The target was a bacterial HicB family antitoxin from a type II toxin-antitoxin system, and the starting binder was an antibody Fv.

Target sequence: MFLAMESKKYVYWQDEEMWLGYLEEFSDYWTQAETEAELKENLVDLYKELTSGQIPNVRRVAELEVL

Starting design: VH: QVQLVQSGAEVKKPGASVKVSCKASGYISSKSYFNWMRQAPGQGLEWMGWIKYKNGKTTYADKFQGRVTFTLDTSISTAYMELSRLRSDDTAVYYCARTEIAYGGALAYWGQGTLVTVSS VL: DVVMTQSPLSLPVTLGQPASISCRSSQSLRRTRSLQLLHWYLQKPGQSPQLLIYLASRRFSGVPDRFSGSGSGTDFTLKISRVEAEDVGVYYCMQNLKTPYTFGQGTKLEIK

All structures and binding effects described here were computed, and none was measured. Binder residues are marked HC (heavy chain) or LC (light chain) and numbered sequentially along each chain, not by an antibody scheme.

The starting design sat against a largely acidic surface. In CDR-H3, HC Ile101 through Gly104 ran alongside target Trp30, Thr31 and Gln32, making backbone hydrogen bonds, while HC Glu100 lay close to the like-charged target Glu49. CDR-H1 met a helix, where HC Tyr27 and Ser29 hydrogen-bonded to target Asp45 and HC Lys31 formed a salt bridge with target Glu41. CDR-L1 covered target Asp15 through Met18 and reached Leu20. This design was the first template, meaning the best design so far, from which each variant was made.

## Variant 1

Binding was modeled for HC S29T, HC G105K and LC L35Y, which together hurt it. HC Thr29 only grazed target Asp45, where serine had made a hydrogen bond, and HC Lys105 engaged target Gln32 no more than glycine had. LC Tyr35 stayed against target Met18 and Gln32 but lost Leu20. Hydrogen bonds from HC Tyr27 and Gly104 also disappeared, so the bulkier side chains may have disturbed their neighbors.

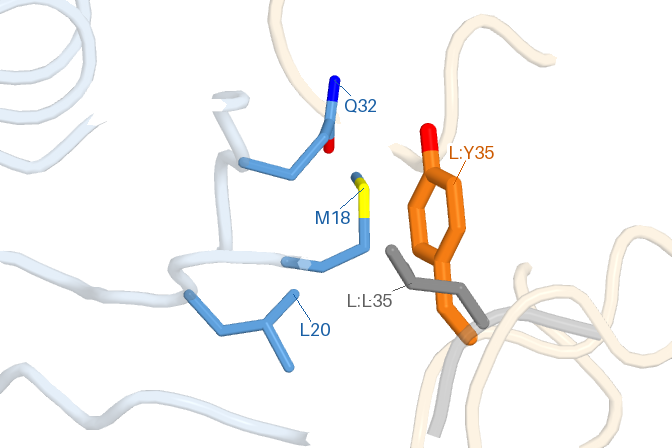
LC L35Y beside target Met18, Leu20 and Gln32, with the old side chain gray, the new one orange and target residues blue. Throughout, dashed lines are the polar contacts of just the one model drawn; only those that persist from model to model count as bonds in the text.

## Variant 2

The modeling suggested that HC G104K with HC Y109T loosened binding relative to the template. HC Gly104 had bonded to target Gln32 through its backbone, and HC Tyr109 had hydrogen-bonded to target Glu49 while resting on Ile55. Threonine was probably too short to do both, but the variant could not be placed reliably enough to tell.

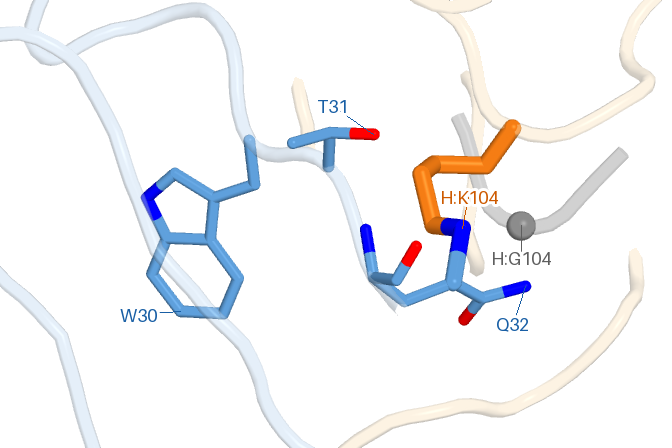
HC G104K beside target Trp30, Thr31 and Gln32.

## Variant 3

Carrying HC Y27H and HC Y103K, the binder was predicted to interact far more weakly than the template. HC Tyr27 had lain along target Asp45, Lys48 and Glu49, and HC Tyr103 against target Tyr29. No dependable complex emerged. Lost tyrosine packing may have outweighed any benefit of positive charge near an acidic target.

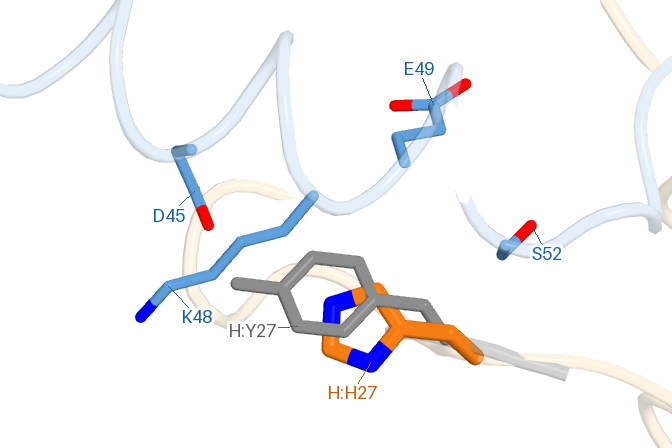
HC Y27H, overlaid on the template's pose, near target Asp45, Lys48, Glu49 and Ser52.

## Variant 4

With the template as the baseline, HC S29R, LC R31Y and LC L35Q sharply lowered predicted affinity. Previously, HC Ser29 had bonded to target Asp45, LC Arg31 had formed salt bridges with target Glu17 and Glu34, and LC Leu35 had covered target Met18 and Leu20. Both polar and hydrophobic contacts were therefore at risk, but the new pose was uncertain and no single change could be blamed.

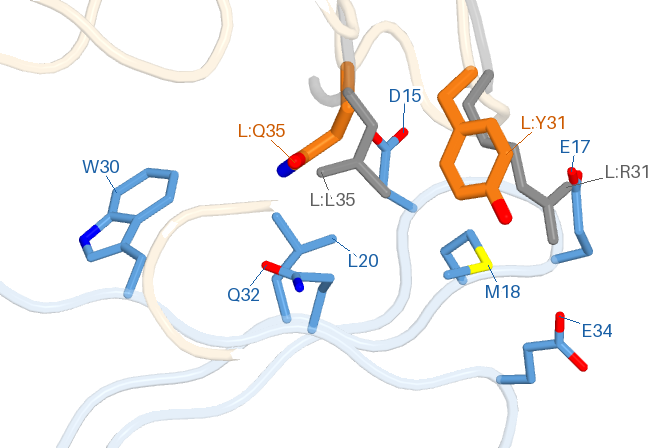
LC R31Y and L35Q, overlaid on the template's pose, near target Glu17, Met18, Leu20, Gln32 and Glu34.

## Variant 5

The HC A102Y, HC G105Q variant was expected to bind less avidly than the template. HC Ala102 had nestled against target Thr31 and Leu46, and HC Gly105 had just brushed target Gln32. Larger residues may have crowded this closely fitted loop, though there was no trustworthy structure to confirm it.

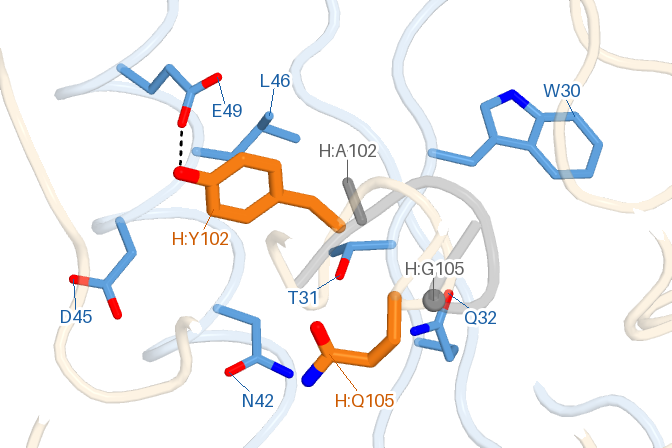
HC A102Y and G105Q near target Thr31, Gln32, Leu46 and Glu49.

## Variant 6

Binding was computed for HC G26N, HC S30T and LC R33Y, which hurt it badly. In the template, HC Gly26 had skimmed target Gln54, HC Ser30 had no consistent partner, and LC Arg33 had bonded to target Glu16 through its backbone. These sparse contacts did not explain so large a loss, and the variant's placement was unresolved.

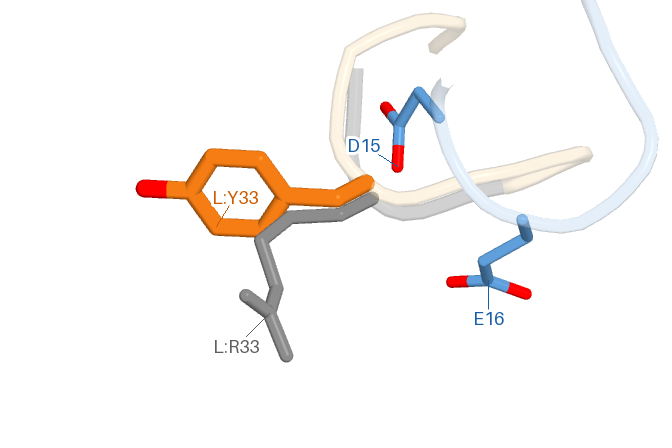
LC R33Y beside target Asp15 and Glu16.

## Variant 7

The model suggested that HC Y103D, LC R30Q and LC S34R greatly loosened binding versus the template. The changes removed the ring resting on target Tyr29, the arginine paired with target Glu16 and the hydroxyl bonded to target Asp15. Aspartate also brought negative charge toward an acidic surface. Without a credible pose, any of these remained a possible cause.

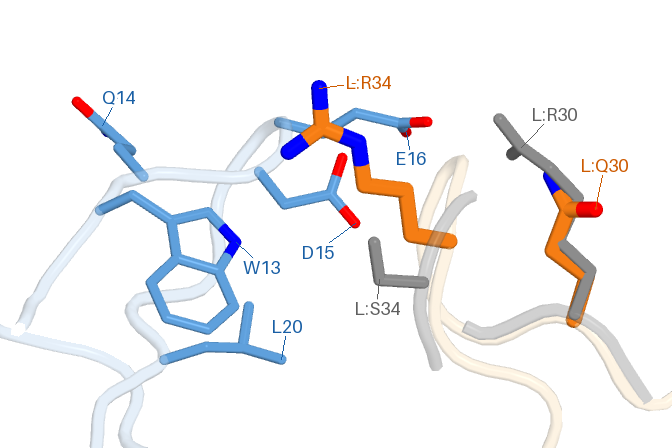
LC S34R and R30Q, overlaid on the template's pose, near target Trp13, Asp15, Glu16 and Leu20.

## Variant 8

Carrying HC I101L, LC R31L and LC S34L, the binder formed a weaker predicted interaction than the template. HC Ile101 had leaned on target Asn42 and Asp45. Leucine could reproduce neither the salt bridges of LC Arg31 nor the side-chain hydrogen bond from LC Ser34 to target Asp15. The complex was too uncertain to show whether new packing had formed in their place.

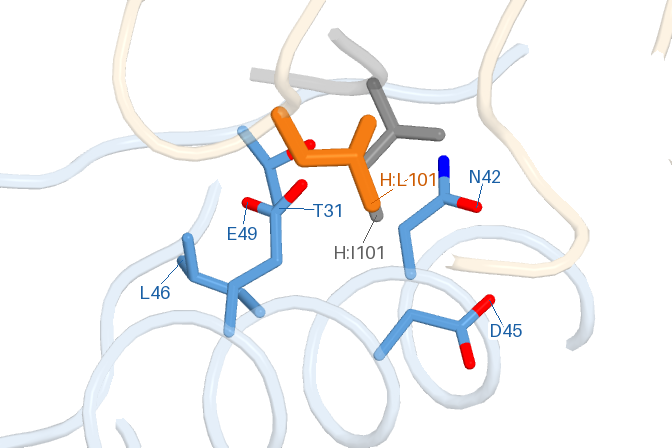
HC I101L among target Thr31, Asn42, Asp45, Leu46 and Glu49.

## Variant 9

Against the template baseline, HC G104E with LC R31I lowered computed affinity. Glutamate replaced the glycine next to target Gln32, and isoleucine replaced the arginine paired with target Glu17 and Glu34. Both made the binder more negative, which may have suited this target poorly, although no clear binding mode was found.

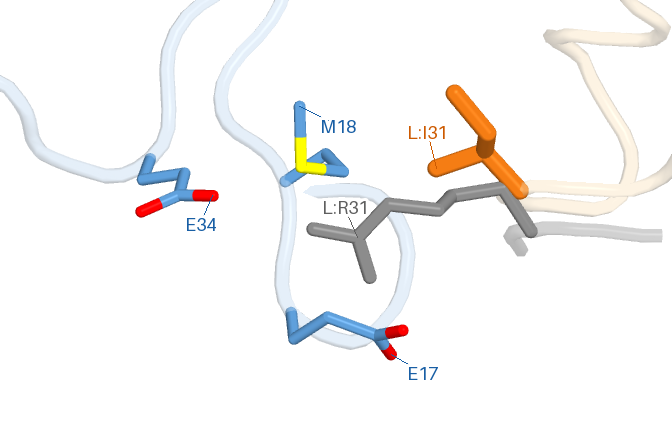
LC R31I beside target Glu17, Met18 and Glu34.

## Variant 10

The HC K57S, HC G104M variant was expected to bind more avidly than the template. Where glycine had offered only a backbone hydrogen bond, HC Met104 spread across target Trp30, Thr31 and Gln32. HC position 57 had no lasting target contact before or after, so methionine's flexible, nonpolar side chain was the likelier contributor, though it was not tested alone. Elsewhere, HC Ile101 gained a backbone bond to target Glu49, while HC Val2 and Tyr27 lost hydrogen bonds. Both changes were carried forward.

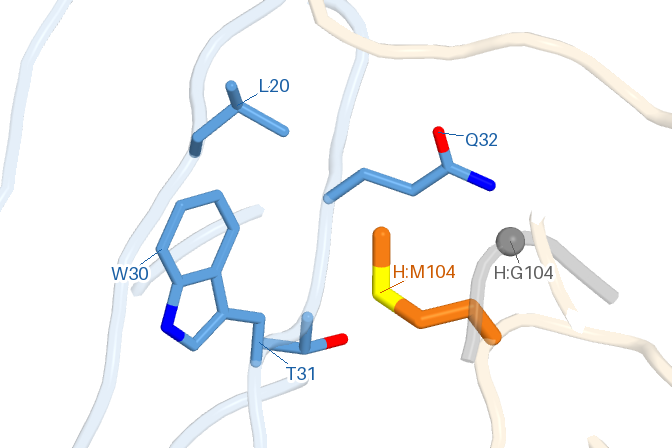
HC G104M beside target Leu20, Trp30, Thr31 and Gln32.

## Variant 11

Binding was modeled for HC I101Y with HC M104Q, which hurt it severely relative to the new template. HC Ile101 had fitted against target Asp45 and Leu46, and HC Met104 against target Trp30 through Gln32. Tyrosine may have been too bulky or glutamine too polar, but the variant gave no reliable geometry to distinguish the two.

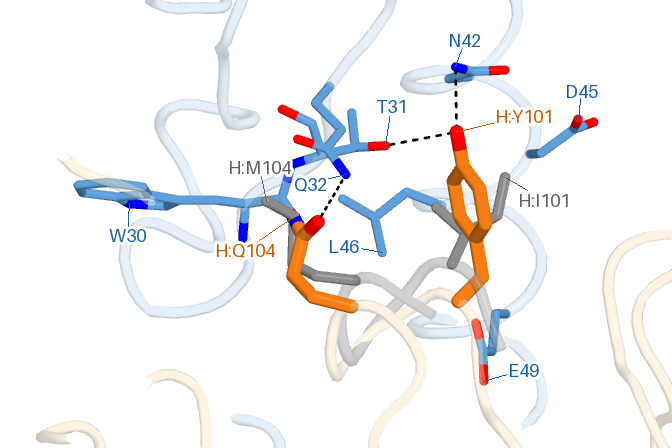
HC I101Y and M104Q near target Trp30, Gln32, Asp45 and Leu46.

## Variant 12

The modeled complex suggested that HC E100S with HC I101L tightened binding versus the template. HC Ser100 hydrogen-bonded to target Glu49, replacing a close approach between negative charges. HC Leu101 kept the backbone bond to target Glu49 and the contact with Asp45, while trading Leu46 for Asn42. HC Tyr27 and Ser29 regained hydrogen bonds to target Asp45. Relief of repulsion was a plausible explanation, though leucine's share was not isolated. Both changes entered the template.

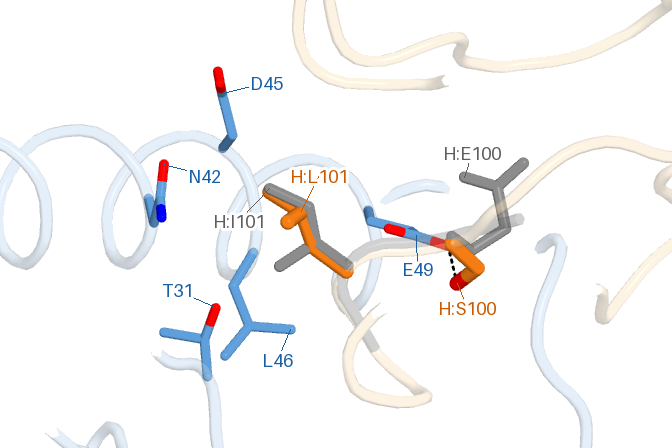
HC E100S and I101L near target Asn42, Asp45, Leu46 and Glu49.

## Variant 13

Carrying HC S32A and HC Y103M, the binder roughly matched the template in predicted strength. HC position 32 still made no stable contact, and HC Met103 rested on target Tyr29 and Ile55 just as tyrosine had. Nonpolar bulk thus seemed sufficient there without an aromatic ring. Neither change was kept.

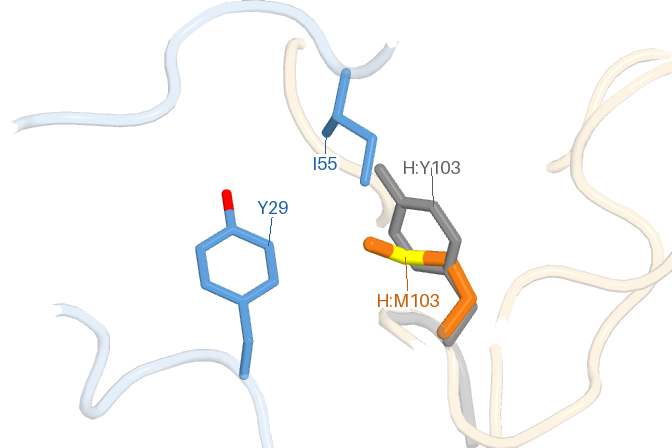
HC Y103M beside target Tyr29 and Ile55.

## Variant 14

With the template as the baseline, HC G26N and LC R31S lowered predicted affinity. HC Asn26 made fuller contact with target Gln54, but LC Ser31 gave up arginine's packing against target Met18 and its salt bridge to Glu34, scarcely reaching Glu16 instead. The HC Tyr27 and Ser29 bonds to target Asp45 also broke. New hydrogen bonds from HC Gln3 and Arg98 to target Gln54 apparently did not compensate.

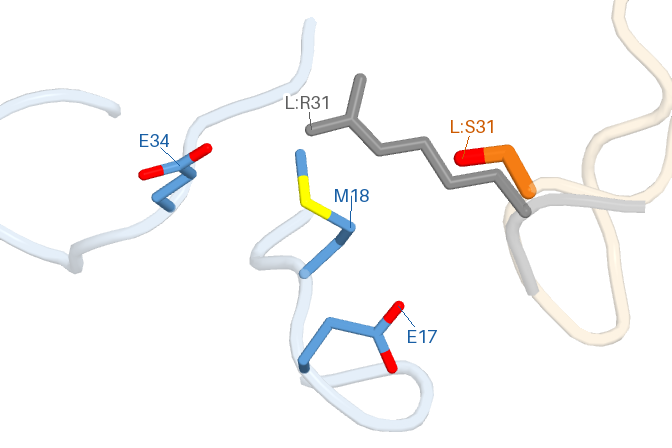
LC R31S beside target Glu17, Met18 and Glu34.

## Variant 15

The LC R31L, S34L and F60A variant was expected to bind more avidly than the template. LC Leu31 lost the salt bridge but stayed against target Met18. LC Leu34 kept its backbone bond to target Asp15 and exchanged serine's side-chain bond for packing with target Asp15 and Leu20. LC position 60 had no regular target contact in either form. Better coverage of the nonpolar patch may explain the gain, and all three changes were kept.

The same LC leucines had fared poorly in variant 8, so their value probably depended on the intervening HC changes or on LC F60A.

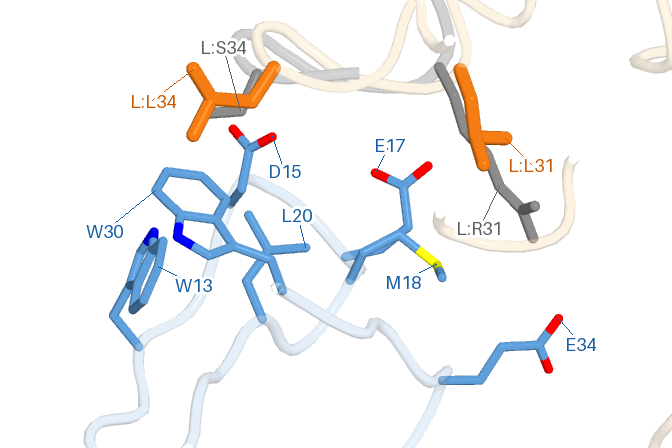
LC S34L and R31L near target Asp15, Met18, Leu20 and Glu34.

## The final design

Variant 15 was the best overall and was predicted to bind far better than the start. It carried HC K57S, E100S, I101L and G104M, with LC R31L, S34L and F60A.

Final sequence: VH: QVQLVQSGAEVKKPGASVKVSCKASGYISSKSYFNWMRQAPGQGLEWMGWIKYKNGSTTYADKFQGRVTFTLDTSISTAYMELSRLRSDDTAVYYCARTSLAYMGALAYWGQGTLVTVSS VL: DVVMTQSPLSLPVTLGQPASISCRSSQSLRLTRLLQLLHWYLQKPGQSPQLLIYLASRRASGVPDRFSGSGSGTDFTLKISRVEAEDVGVYYCMQNLKTPYTFGQGTKLEIK

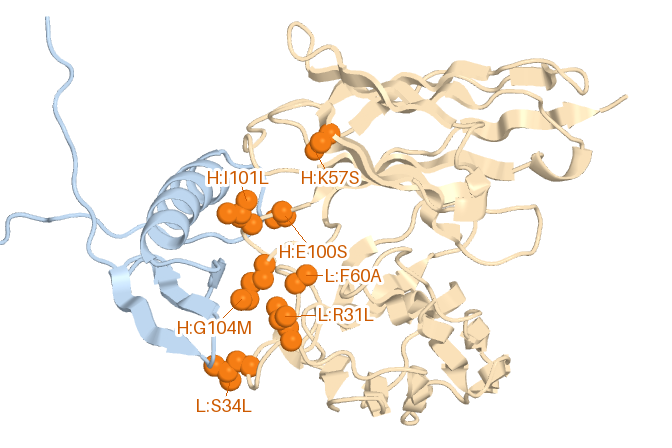
The whole final complex, with the target pale blue, the binder pale orange and side chains that differ from the start as orange spheres.

## What the predictions favored

Although the target was acidic, the predictions favored nonpolar packing at several sites. In CDR-H3, this meant methionine at HC 104 against target Trp30 through Gln32, an aliphatic residue at HC 101, a small one at HC 102, and tyrosine or methionine at HC 103 near target Ile55. HC 100 suited a small, neutral hydrogen-bond donor facing target Glu49. With that loop in place, and alongside LC F60A, the models favored leucines at LC 31, 34 and 35 over target Met18 and Leu20.

Around these, the best design retained its polar anchors: HC Tyr27 and Ser29 on target Asp45, HC Tyr109 on target Glu49, HC Lys31 by target Glu38 and Glu41, LC Arg30 by target Glu16, and LC Thr32 on target Asp15.

The predictions disfavored designs with an acid at HC 100, tyrosine at HC 101 or 102, charged or strongly polar residues at HC 103 to 105, larger residues at HC 29, or an LC 31 side chain too short to reach target Met18. Because every variant combined changes, these preferences for individual positions remained inferences.